Mutating a nanobody against PilZ

The target is the pilus assembly protein PilZ from Bacillaceae.

Target sequence: MLKIGDVIILEHFYADSYGSYKCKLVEKRGSDLYIDYPLNIETGKNVYLLEGTLLKAVFTGEGGSRFQFSTEVKGRAKESIPMLVLAGPALDSLVKVQRRQYVRVETPIDVAVLSVESGKPLFTAVTEDFSAGGAALLAASKESLHAGMELECLLVFPMQGGEYKYKKVKSRVIRIQEAMPGINKISIQFIGTNGIDRQLFLRFCFDRQLDQKKKGLLIHG

Starting nanobody, numbered sequentially rather than by an antibody scheme: EVQLVESGGGLVQAGGFLRLSCELRGSTSTNYAVAWFRQAPGKEREFVAGMTGKTYYNEFVKGRFTISRDNAKSTVYLQMSSLKPEDTAIYFCARGSPNIEEFSEEAEDYWGRGTQVTVSS

Backbone model:
């Protein structure tokens, strides 16, 4: 998984008041990782990390997936080059990093949820947030839904100029959470979105983000 | 107003020694980390030695330099021995948070103006 010569990105575990650092894995010994001296990514300058410093480490594995783990500076070594010694990941402690590919905006969009099988309306909802890859829906908690369930969502986009665009998108329920008594928050992921629809969704999100900035402090905390 | 004033630099032959001093003026507390950095012509400023509750040394000076402090005099010292031409640089005193987790230019709160050390062959 983590191989000699791999690039590792380091960040302070609790807060990053100093930036991010780049290093290369030089050697593994047991569970310990030996890296070259880290460089601050923004400035290109060397940094002296203290023994005992808690860090988050991120690297790209085979297949392009990103992984992260917690680590600690254990000490230093000098053999052919000066090296920093990090604690390697604990057994089963690697976390695959799932970054959002798309900007999300907090905006209400009307949604009619349809049965994939029959095409008939199941219920209506309003988005809490929306992105080109998915949305969070607010709907009455009496609906019979479960994670993994597929839905067809008819999205109602208010366009500039007062007109509406209607788009159907196949979706999968990722999770269901109670938002308040009688109201569920349903997180969905869009599946099979074509390139034209994706561009529409991206443009809508950017336009909404820009509009929210123009209105000033409507940016959500 | 916190000021850091370095002194003790100069010209010395290889193999010689110097003691740098840094007076920390205007401080009402001794609760801070201290460090020495250096900058050679055409190079980036680099960490040399630092002190929190423990002492830390960059590898290129380990065993040759010793950092210490005298809180009663509000003064930090760098005792340099076995000096090499590669040690030629402007040496800067710096002060940072007592909870500092790294020594870097970005982590330091206050800097001195520096003192020149020149080591001839």
């Amino acid at each position: 998984m983590l191989k000699i010569g791999d690039v590792i990105i380091l960040e302070h575990f609790y807060a990053d008041s100093y930036g991010s650092y780049k290093c290369k894995l030089v050697e593994k010994r047991g569970s310990d990782l030996y890296i070259d001296y880290p460089l601050n990514i923004e400035t290109g300058k060397n940094v002296y990390l203290l023994e005992g410093t808690l860090l988050k480490a991120v690297f790209t594995g085979e297949g392009g997936s990103r992984f992260q783990f917690s680590t600690e500076v254990k000490g230093r070594a000098k053999e052919s080059i000066p090296m920093l010694v990090l604690a390697g990941p604990a057994l089963d402690s690697l976390v695959k990093v799932q970054r959002r590919q798309y900007v999300r905006v907090e905006t209400p969009i009307d949604v009619a949820v349809l049965s994939v099988e029959s095409g008939k309306p199941l219920f209506t909802a309003v988005t809490e947030d929306f992105s080109a890859g998915g949305a969070a829906l607010l709907a009455a908690s009496k609906e019979s839904l479960h994670a993994g369930m597929e839905l067809e969502c008819l999205l109602v986009f208010p366009m500039q100029g007062g007109e509406y665009k209607y788009k159907k998108v196949k979706s999968r329920v990722i999770r269901i959470q109670e938002a308040m008594p009688g109201i569920n928050k349903i997180s969905i992921q869009f599946i099979g979105t074509n390139g034209i629809d994706r561009q529409l969704f991206l443009r809508f999100c950017f336009d909404r983000q820009l509009d929210q900035k123009k209105k000033g402090l409507l940016i959500h905390g | 107003e916190v000021q850091l004033v370095e002194s003790g630099g100069g010209l010395v032959q290889a193999g010689g020694f110097l003691r740098l001093s840094c007076e920390l003026r205007g401080s009402t507390s001794t609760n801070y980390a201290v460090a020495w950095f250096r900058q050679a012509p055409g190079k980036e400023r680099e960490f040399v030695a630092g002190m929190t509750g423990k002492t830390y040394y960059n590898e290129f000076v380990k065993g040759r330099f010793t950092i210490s402090r005298d809180n009663a005099k509000s003064t930090v010292y760098l005792q340099m021995s076995s000096l090499k031409p590669e040690d030629t640089a402007i040496y800067f005193c710096a002060r940072g948070s007592p909870n500092i987790e790294e020594f870097s230019e970005e982590a330091e709160d206050y800097w001195g103006r520096g003192t020149q050390v020149t080591v001839s062959s």

All structures and effects described here come from computation, not laboratory measurement.

Candidate 1 mutates the starting nanobody with E59Y in CDR2 and I100P, E101G and A107R in CDR3. Glu101 hydrogen-bonds to the target's His12, Leu50 and Thr53, Ala107 rests on target Tyr18, and Glu59 and Ile100 make only glancing contact. How does it fare?

Prediction: It is expected to be a stronger binder and becomes the baseline. Tyr59 lies against target Tyr37, Lys78 and Pro82, a patch that probably suits a ring better than a carboxylate. Gly101 loses the bond to target His12 but keeps the other two, which use its backbone. No single mutation can be credited.

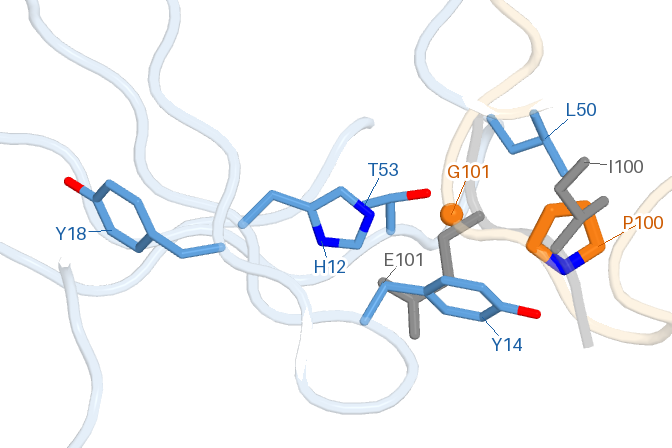
E101G and I100P near target His12, Tyr14, Leu50 and Thr53, with old side chains gray, new ones orange and target residues blue. Throughout, dashed lines are the polar contacts of just the one model drawn; the text goes by what most predictions agree on, which may be fewer bonds.

Candidate 2 carries Y56W and P100R. Tyr56 sits against target Tyr48 and Leu50, while Pro100 grazes target Tyr14 and Leu50. What do the larger side chains do?

Prediction: They are predicted to weaken binding greatly, and the baseline stays. No reliable complex emerges, so contacts cannot explain the result. Proline's rigidity may help to shape CDR3.

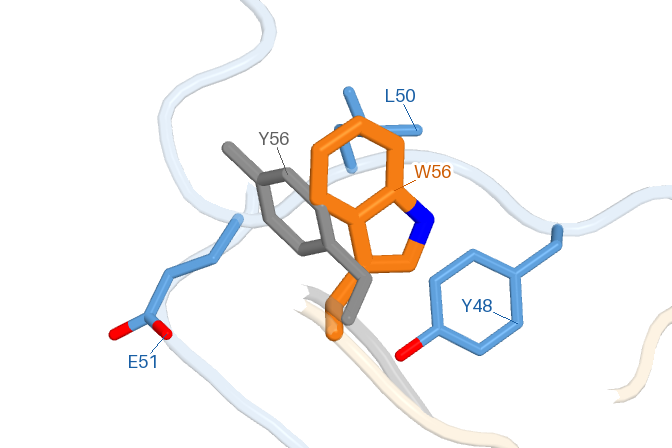
Y56W overlaid on the baseline pose, beside target Tyr48, Leu50 and Glu51.

Candidate 3 combines T52Y, Y56L, N99R and R107I. Tyr56 contacts target Tyr48 and Leu50, Asn99 has a backbone hydrogen bond to target Tyr14, and Thr52 and Arg107 only skim the surface. Is the combination helpful?

Prediction: It is predicted to be very harmful and is dropped. The nanobody cannot be placed with confidence, and any of the four mutations could be responsible.

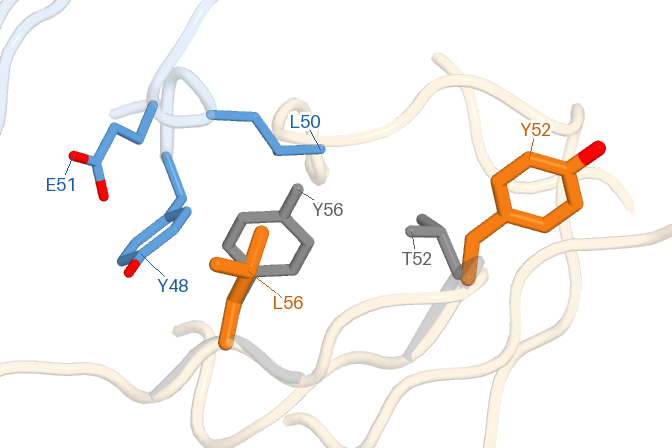
Y56L and T52Y laid onto the baseline pose, near target Tyr48, Leu50 and Glu51.

Candidate 4 pairs Y56W with E102V. Tyr56 rests on target Tyr48 and Leu50, while Glu102 hydrogen-bonds to target Tyr21 and leans on target Leu49. What follows?

Prediction: This candidate is predicted to bind better, and both mutations are carried forward. Val102 trades the hydrogen bond for a seat against target Val47 and Leu49, nonpolar neighbors that plausibly prefer valine to a charged group. Trp56 keeps the old contacts and also reaches target Glu51, so either mutation may contribute. Its presence here casts suspicion on P100R in candidate 2.

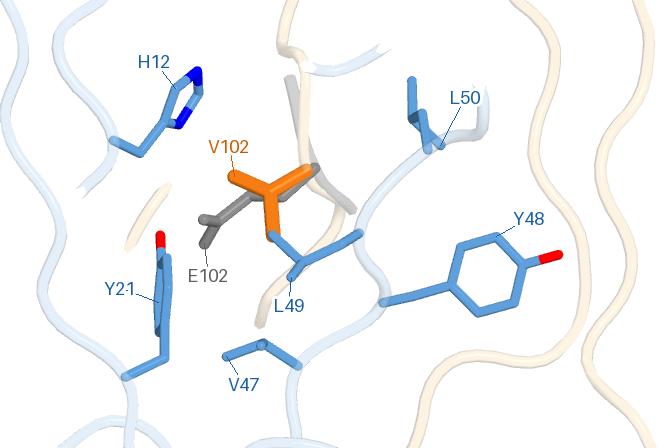
E102V among target Tyr21, Val47, Tyr48 and Leu49.

Candidate 5 introduces N58I, V102M and E105R. Asn58 touches target Tyr48, Val102 meets target Val47 and Leu49, and Glu105 forms a salt bridge with target Lys45. How does it compare with the baseline?

Prediction: A much weaker binder is expected, so the baseline holds. There is no dependable pose to inspect, but Arg105 would put a positive charge near target Lys45, and methionine may be too long for position 102.

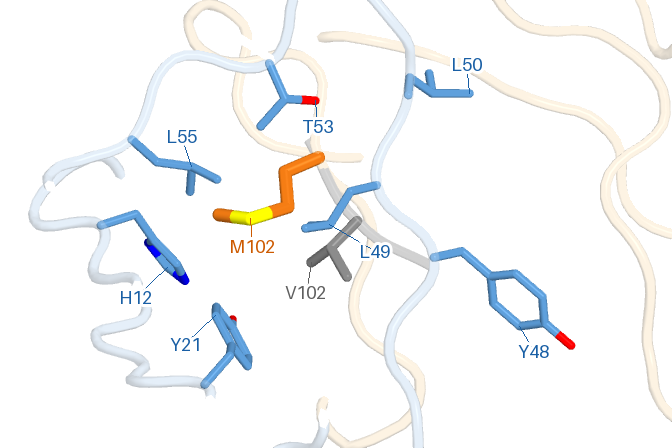
V102M with target Tyr21, Tyr48, Leu49 and Leu55.

Candidate 6 has N58F, Y59W and F103T. Asn58 touches target Tyr48, and Tyr59 covers target Tyr37, Lys78 and Pro82. Phe103 lies against target Tyr48 and Leu50 and bonds to the former backbone to backbone. What comes of redistributing the rings?

Prediction: The mutations are predicted to weaken binding sharply and are discarded. The binding geometry is uncertain, though threonine would probably cover much less nonpolar surface than Phe103 does.

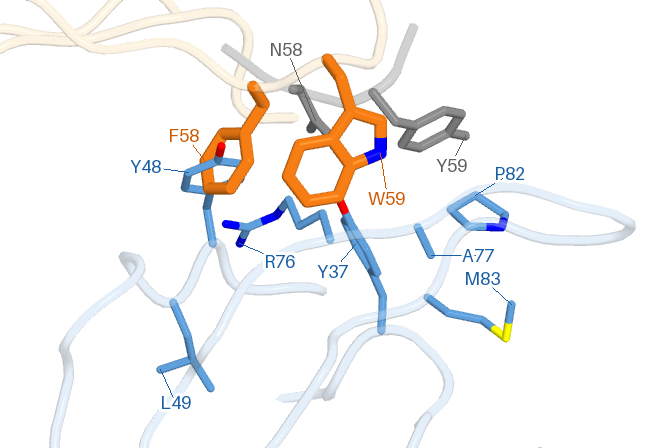
Y59W and N58F superimposed on the baseline pose, near target Tyr37, Tyr48 and Pro82.

Candidate 7 makes Y59S, N99H and F103Q. Tyr59 and Phe103 have the contacts just described, and Asn99 now only brushes target Tyr14. Which way does the result go?

Prediction: It is predicted to bind far worse and is set aside. No convincing pose is found. Replacing two interface rings with polar side chains is a plausible cause.

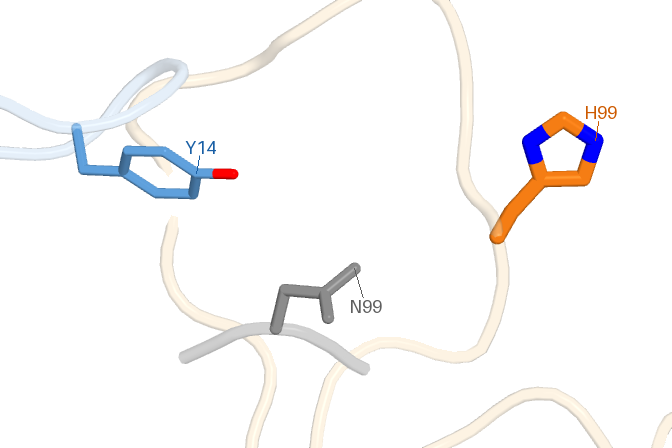
N99H laid onto the baseline pose, next to target Tyr14.

Candidate 8 brings W56Y, N99T and G101F. Trp56 contacts target Tyr48, Leu50 and Glu51, Asn99 brushes target Tyr14, and Gly101 holds target Leu50 and Thr53 through its backbone. What is the effect?

Prediction: The set is predicted to strengthen binding and gives the new baseline. Phe101 keeps the backbone bonds and sets its ring among target His12, Tyr21, Leu49 and Thr53. Thr99 has no lasting contact, Tyr56 gives up target Glu51, and Arg107 gains a hydrogen bond to the backbone of target Tyr18. The added packing of Phe101 is the likeliest reason, although it is not tested alone.

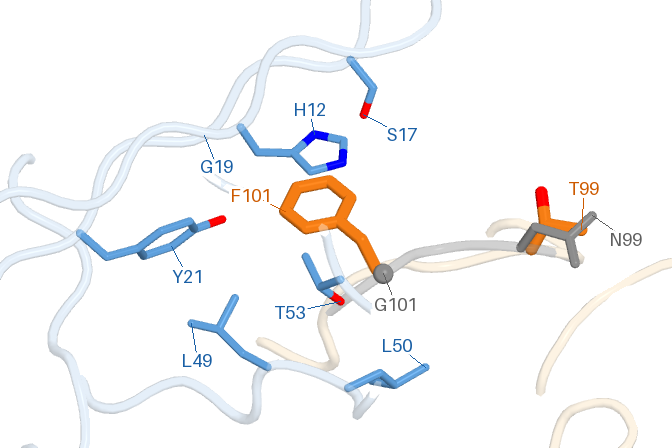
G101F and N99T with target His12, Tyr21, Leu49 and Thr53.

Candidate 9 applies Y56W, P100I and F101Y. Tyr56 rests on target Tyr48 and Leu50, Pro100 grazes that same leucine, and Phe101 sits by target His12 and Tyr21. How does the design respond?

Prediction: It is expected to be a far weaker binder, leaving the baseline unchanged. Without a trustworthy pose the cause is open. Tryptophan has been tolerated at 56, which points toward the lost proline or an awkwardly placed hydroxyl at 101.

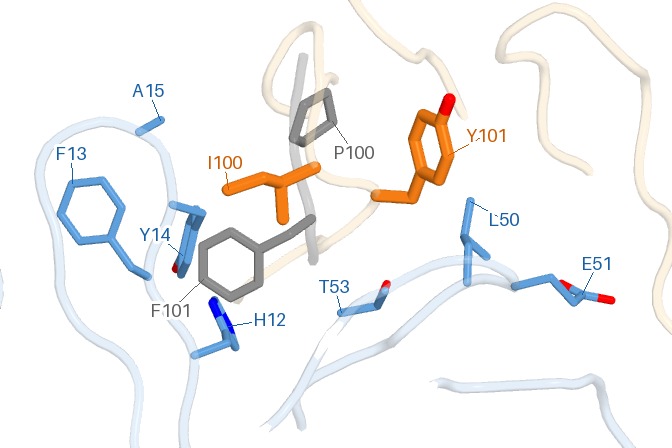
F101Y and P100I near target His12, Tyr14, Leu50 and Thr53.

Candidate 10 contains Y56T, Y59T, V102K and S104Y. Tyr56 and Tyr59 cover the patches around target Tyr48 and Tyr37, Val102 lies along target Val47 to Leu49, and Ser104 touches target Val47. Better or worse?

Prediction: These mutations are predicted to be very harmful, and none is kept. The complex is too uncertain to read, but removing two rings and placing lysine on a nonpolar stretch could each be costly.

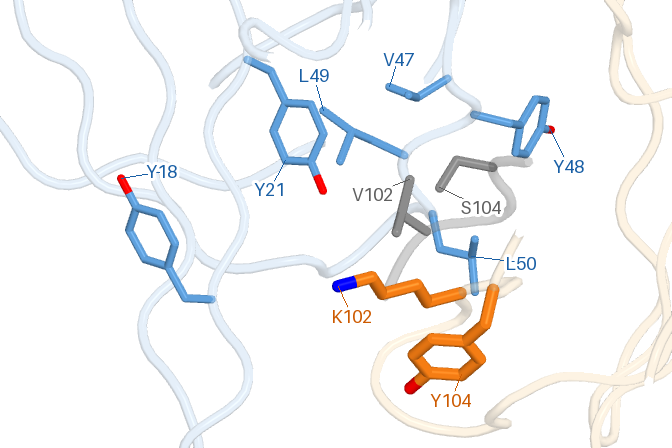
V102K and S104Y overlaid on the baseline pose, near target Tyr21, Val47 and Leu49.

Candidate 11 consists of F101L and F103P. Both phenylalanines press against the target, and their backbones bond to its Leu50 and Tyr48, respectively. Can other nonpolar residues serve?

Prediction: The pair is predicted to weaken binding severely, with no settled pose, and is rejected. Proline lacks a backbone NH and restricts the chain, so it may disrupt the pairing with target Tyr48. The effect of leucine cannot be separated out.

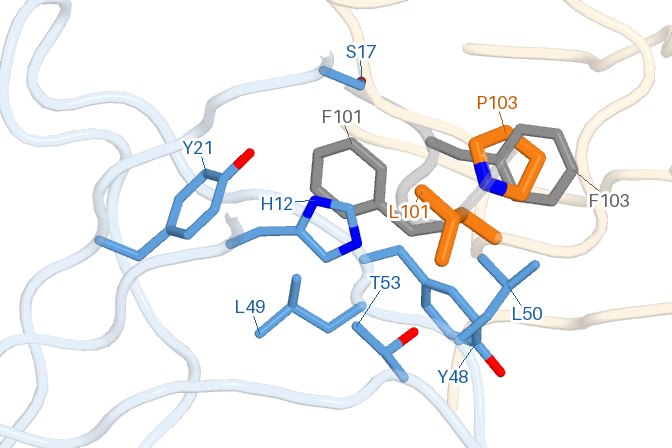
F101L and F103P placed on the baseline pose, with target His12, Tyr21, Tyr48 and Leu50.

Candidate 12 carries N58W, E105Y, E106T and R107I. Asn58 lightly touches target Tyr37 and Tyr48, Glu105 pairs with target Lys45, Glu106 hydrogen-bonds to target Asn40, and Arg107 bonds to the backbone of target Tyr18. What happens?

Prediction: It is predicted to bind much worse, and the baseline stands. New contacts cannot be assigned reliably. The salt bridge would be lost, and the neighboring hydrogen bonds may go with it.

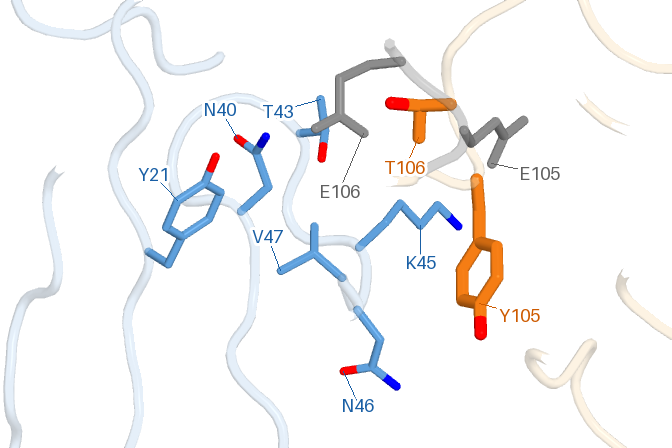
E105Y and E106T beside target Asn40, Thr43 and Lys45.

Candidate 13 makes Y57F, V102L and S104A. Tyr57 has a backbone hydrogen bond to target Tyr48, Val102 lies along target Val47 to Leu49, and Ser104 touches target Val47. What do these conservative mutations do?

Prediction: They are predicted to be strongly harmful and are not retained. No credible pose is available to explain this. Leucine, like methionine and lysine, is longer than valine and may fit poorly at 102.

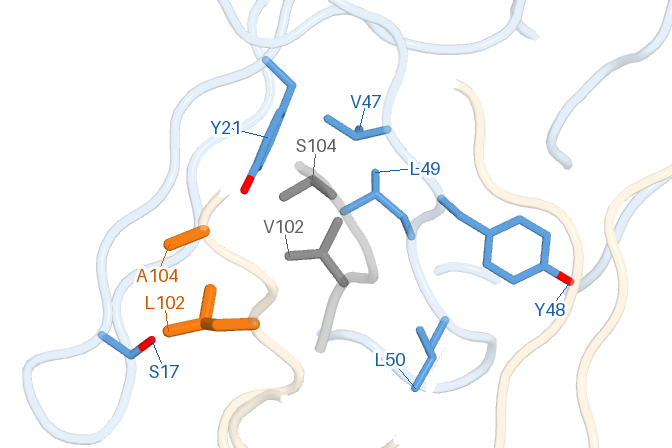
V102L and S104A superimposed on the baseline pose, near target Tyr21, Val47 and Leu49.

Candidate 14 combines Y59E, F101V, V102E and R107A. Tyr59 covers the patch at target Tyr37, Phe101 meets target His12, Tyr21, Leu49 and Thr53, Val102 lies along target Val47 to Leu49, and Arg107 bonds to target Tyr18. How does it fare?

Prediction: It is expected to be a much weaker binder and is not adopted. Glu59 touches target Arg76 instead of the tyrosine's patch. Val101 keeps its backbone bonds but leans only on target His12 and Tyr14. Glu102 regains its bond to target Tyr21, while Ala107 makes no stable contact and Glu106 loses its bond to target Asn40. Lost ring packing and lost hydrogen bonds probably both contribute.

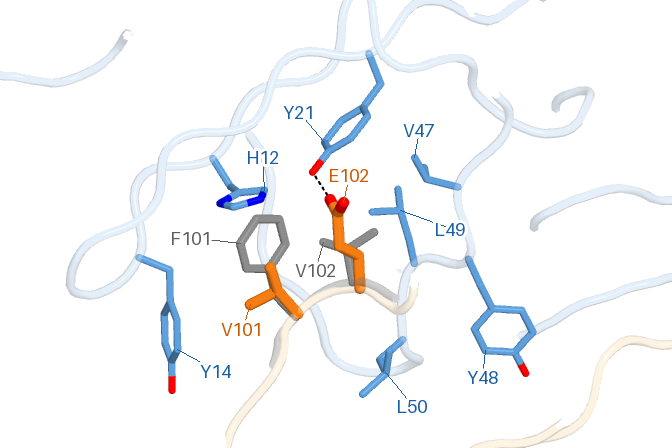
F101V and V102E with target His12, Tyr14, Tyr21, Val47 and Leu49.

The best design is candidate 8, which is predicted to bind far better than the start. It carries E59Y, N99T, I100P, E101F, E102V and A107R.

Final sequence: EVQLVESGGGLVQAGGFLRLSCELRGSTSTNYAVAWFRQAPGKEREFVAGMTGKTYYNYFVKGRFTISRDNAKSTVYLQMSSLKPEDTAIYFCARGSPTPFVFSEEREDYWGRGTQVTVSS

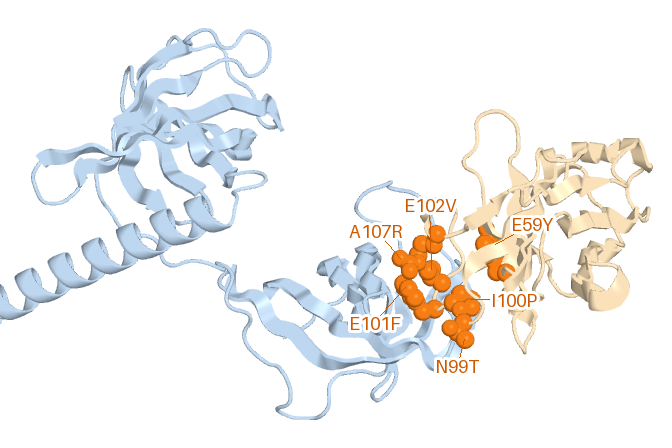
The final complex, with the target pale blue, the nanobody pale orange and side chains that differ from the start as orange spheres.

The predictions favor a binder built around the target's Val47 to Leu50. CDR3 pairs its backbone with that stretch at positions 101 and 103, with phenylalanine at both and a compact valine between them. The nanobody's Phe47 and an aromatic residue at 56 also cover target Tyr48, while Tyr59 reaches target Tyr37, Lys78 and Pro82. Around this core, the favored contacts are polar: Glu44 and Glu105 with target Lys45, Glu106 with target Asn40, and Arg107 with the backbone of target Tyr18.

The predictions disfavor candidates that remove the rings at 56, 59 or 103, replace Pro100 or Phe101, put a longer or charged side chain at 102, or give up the negative charge at 105. Every candidate changes several residues, so these preferences for individual positions remain inferences.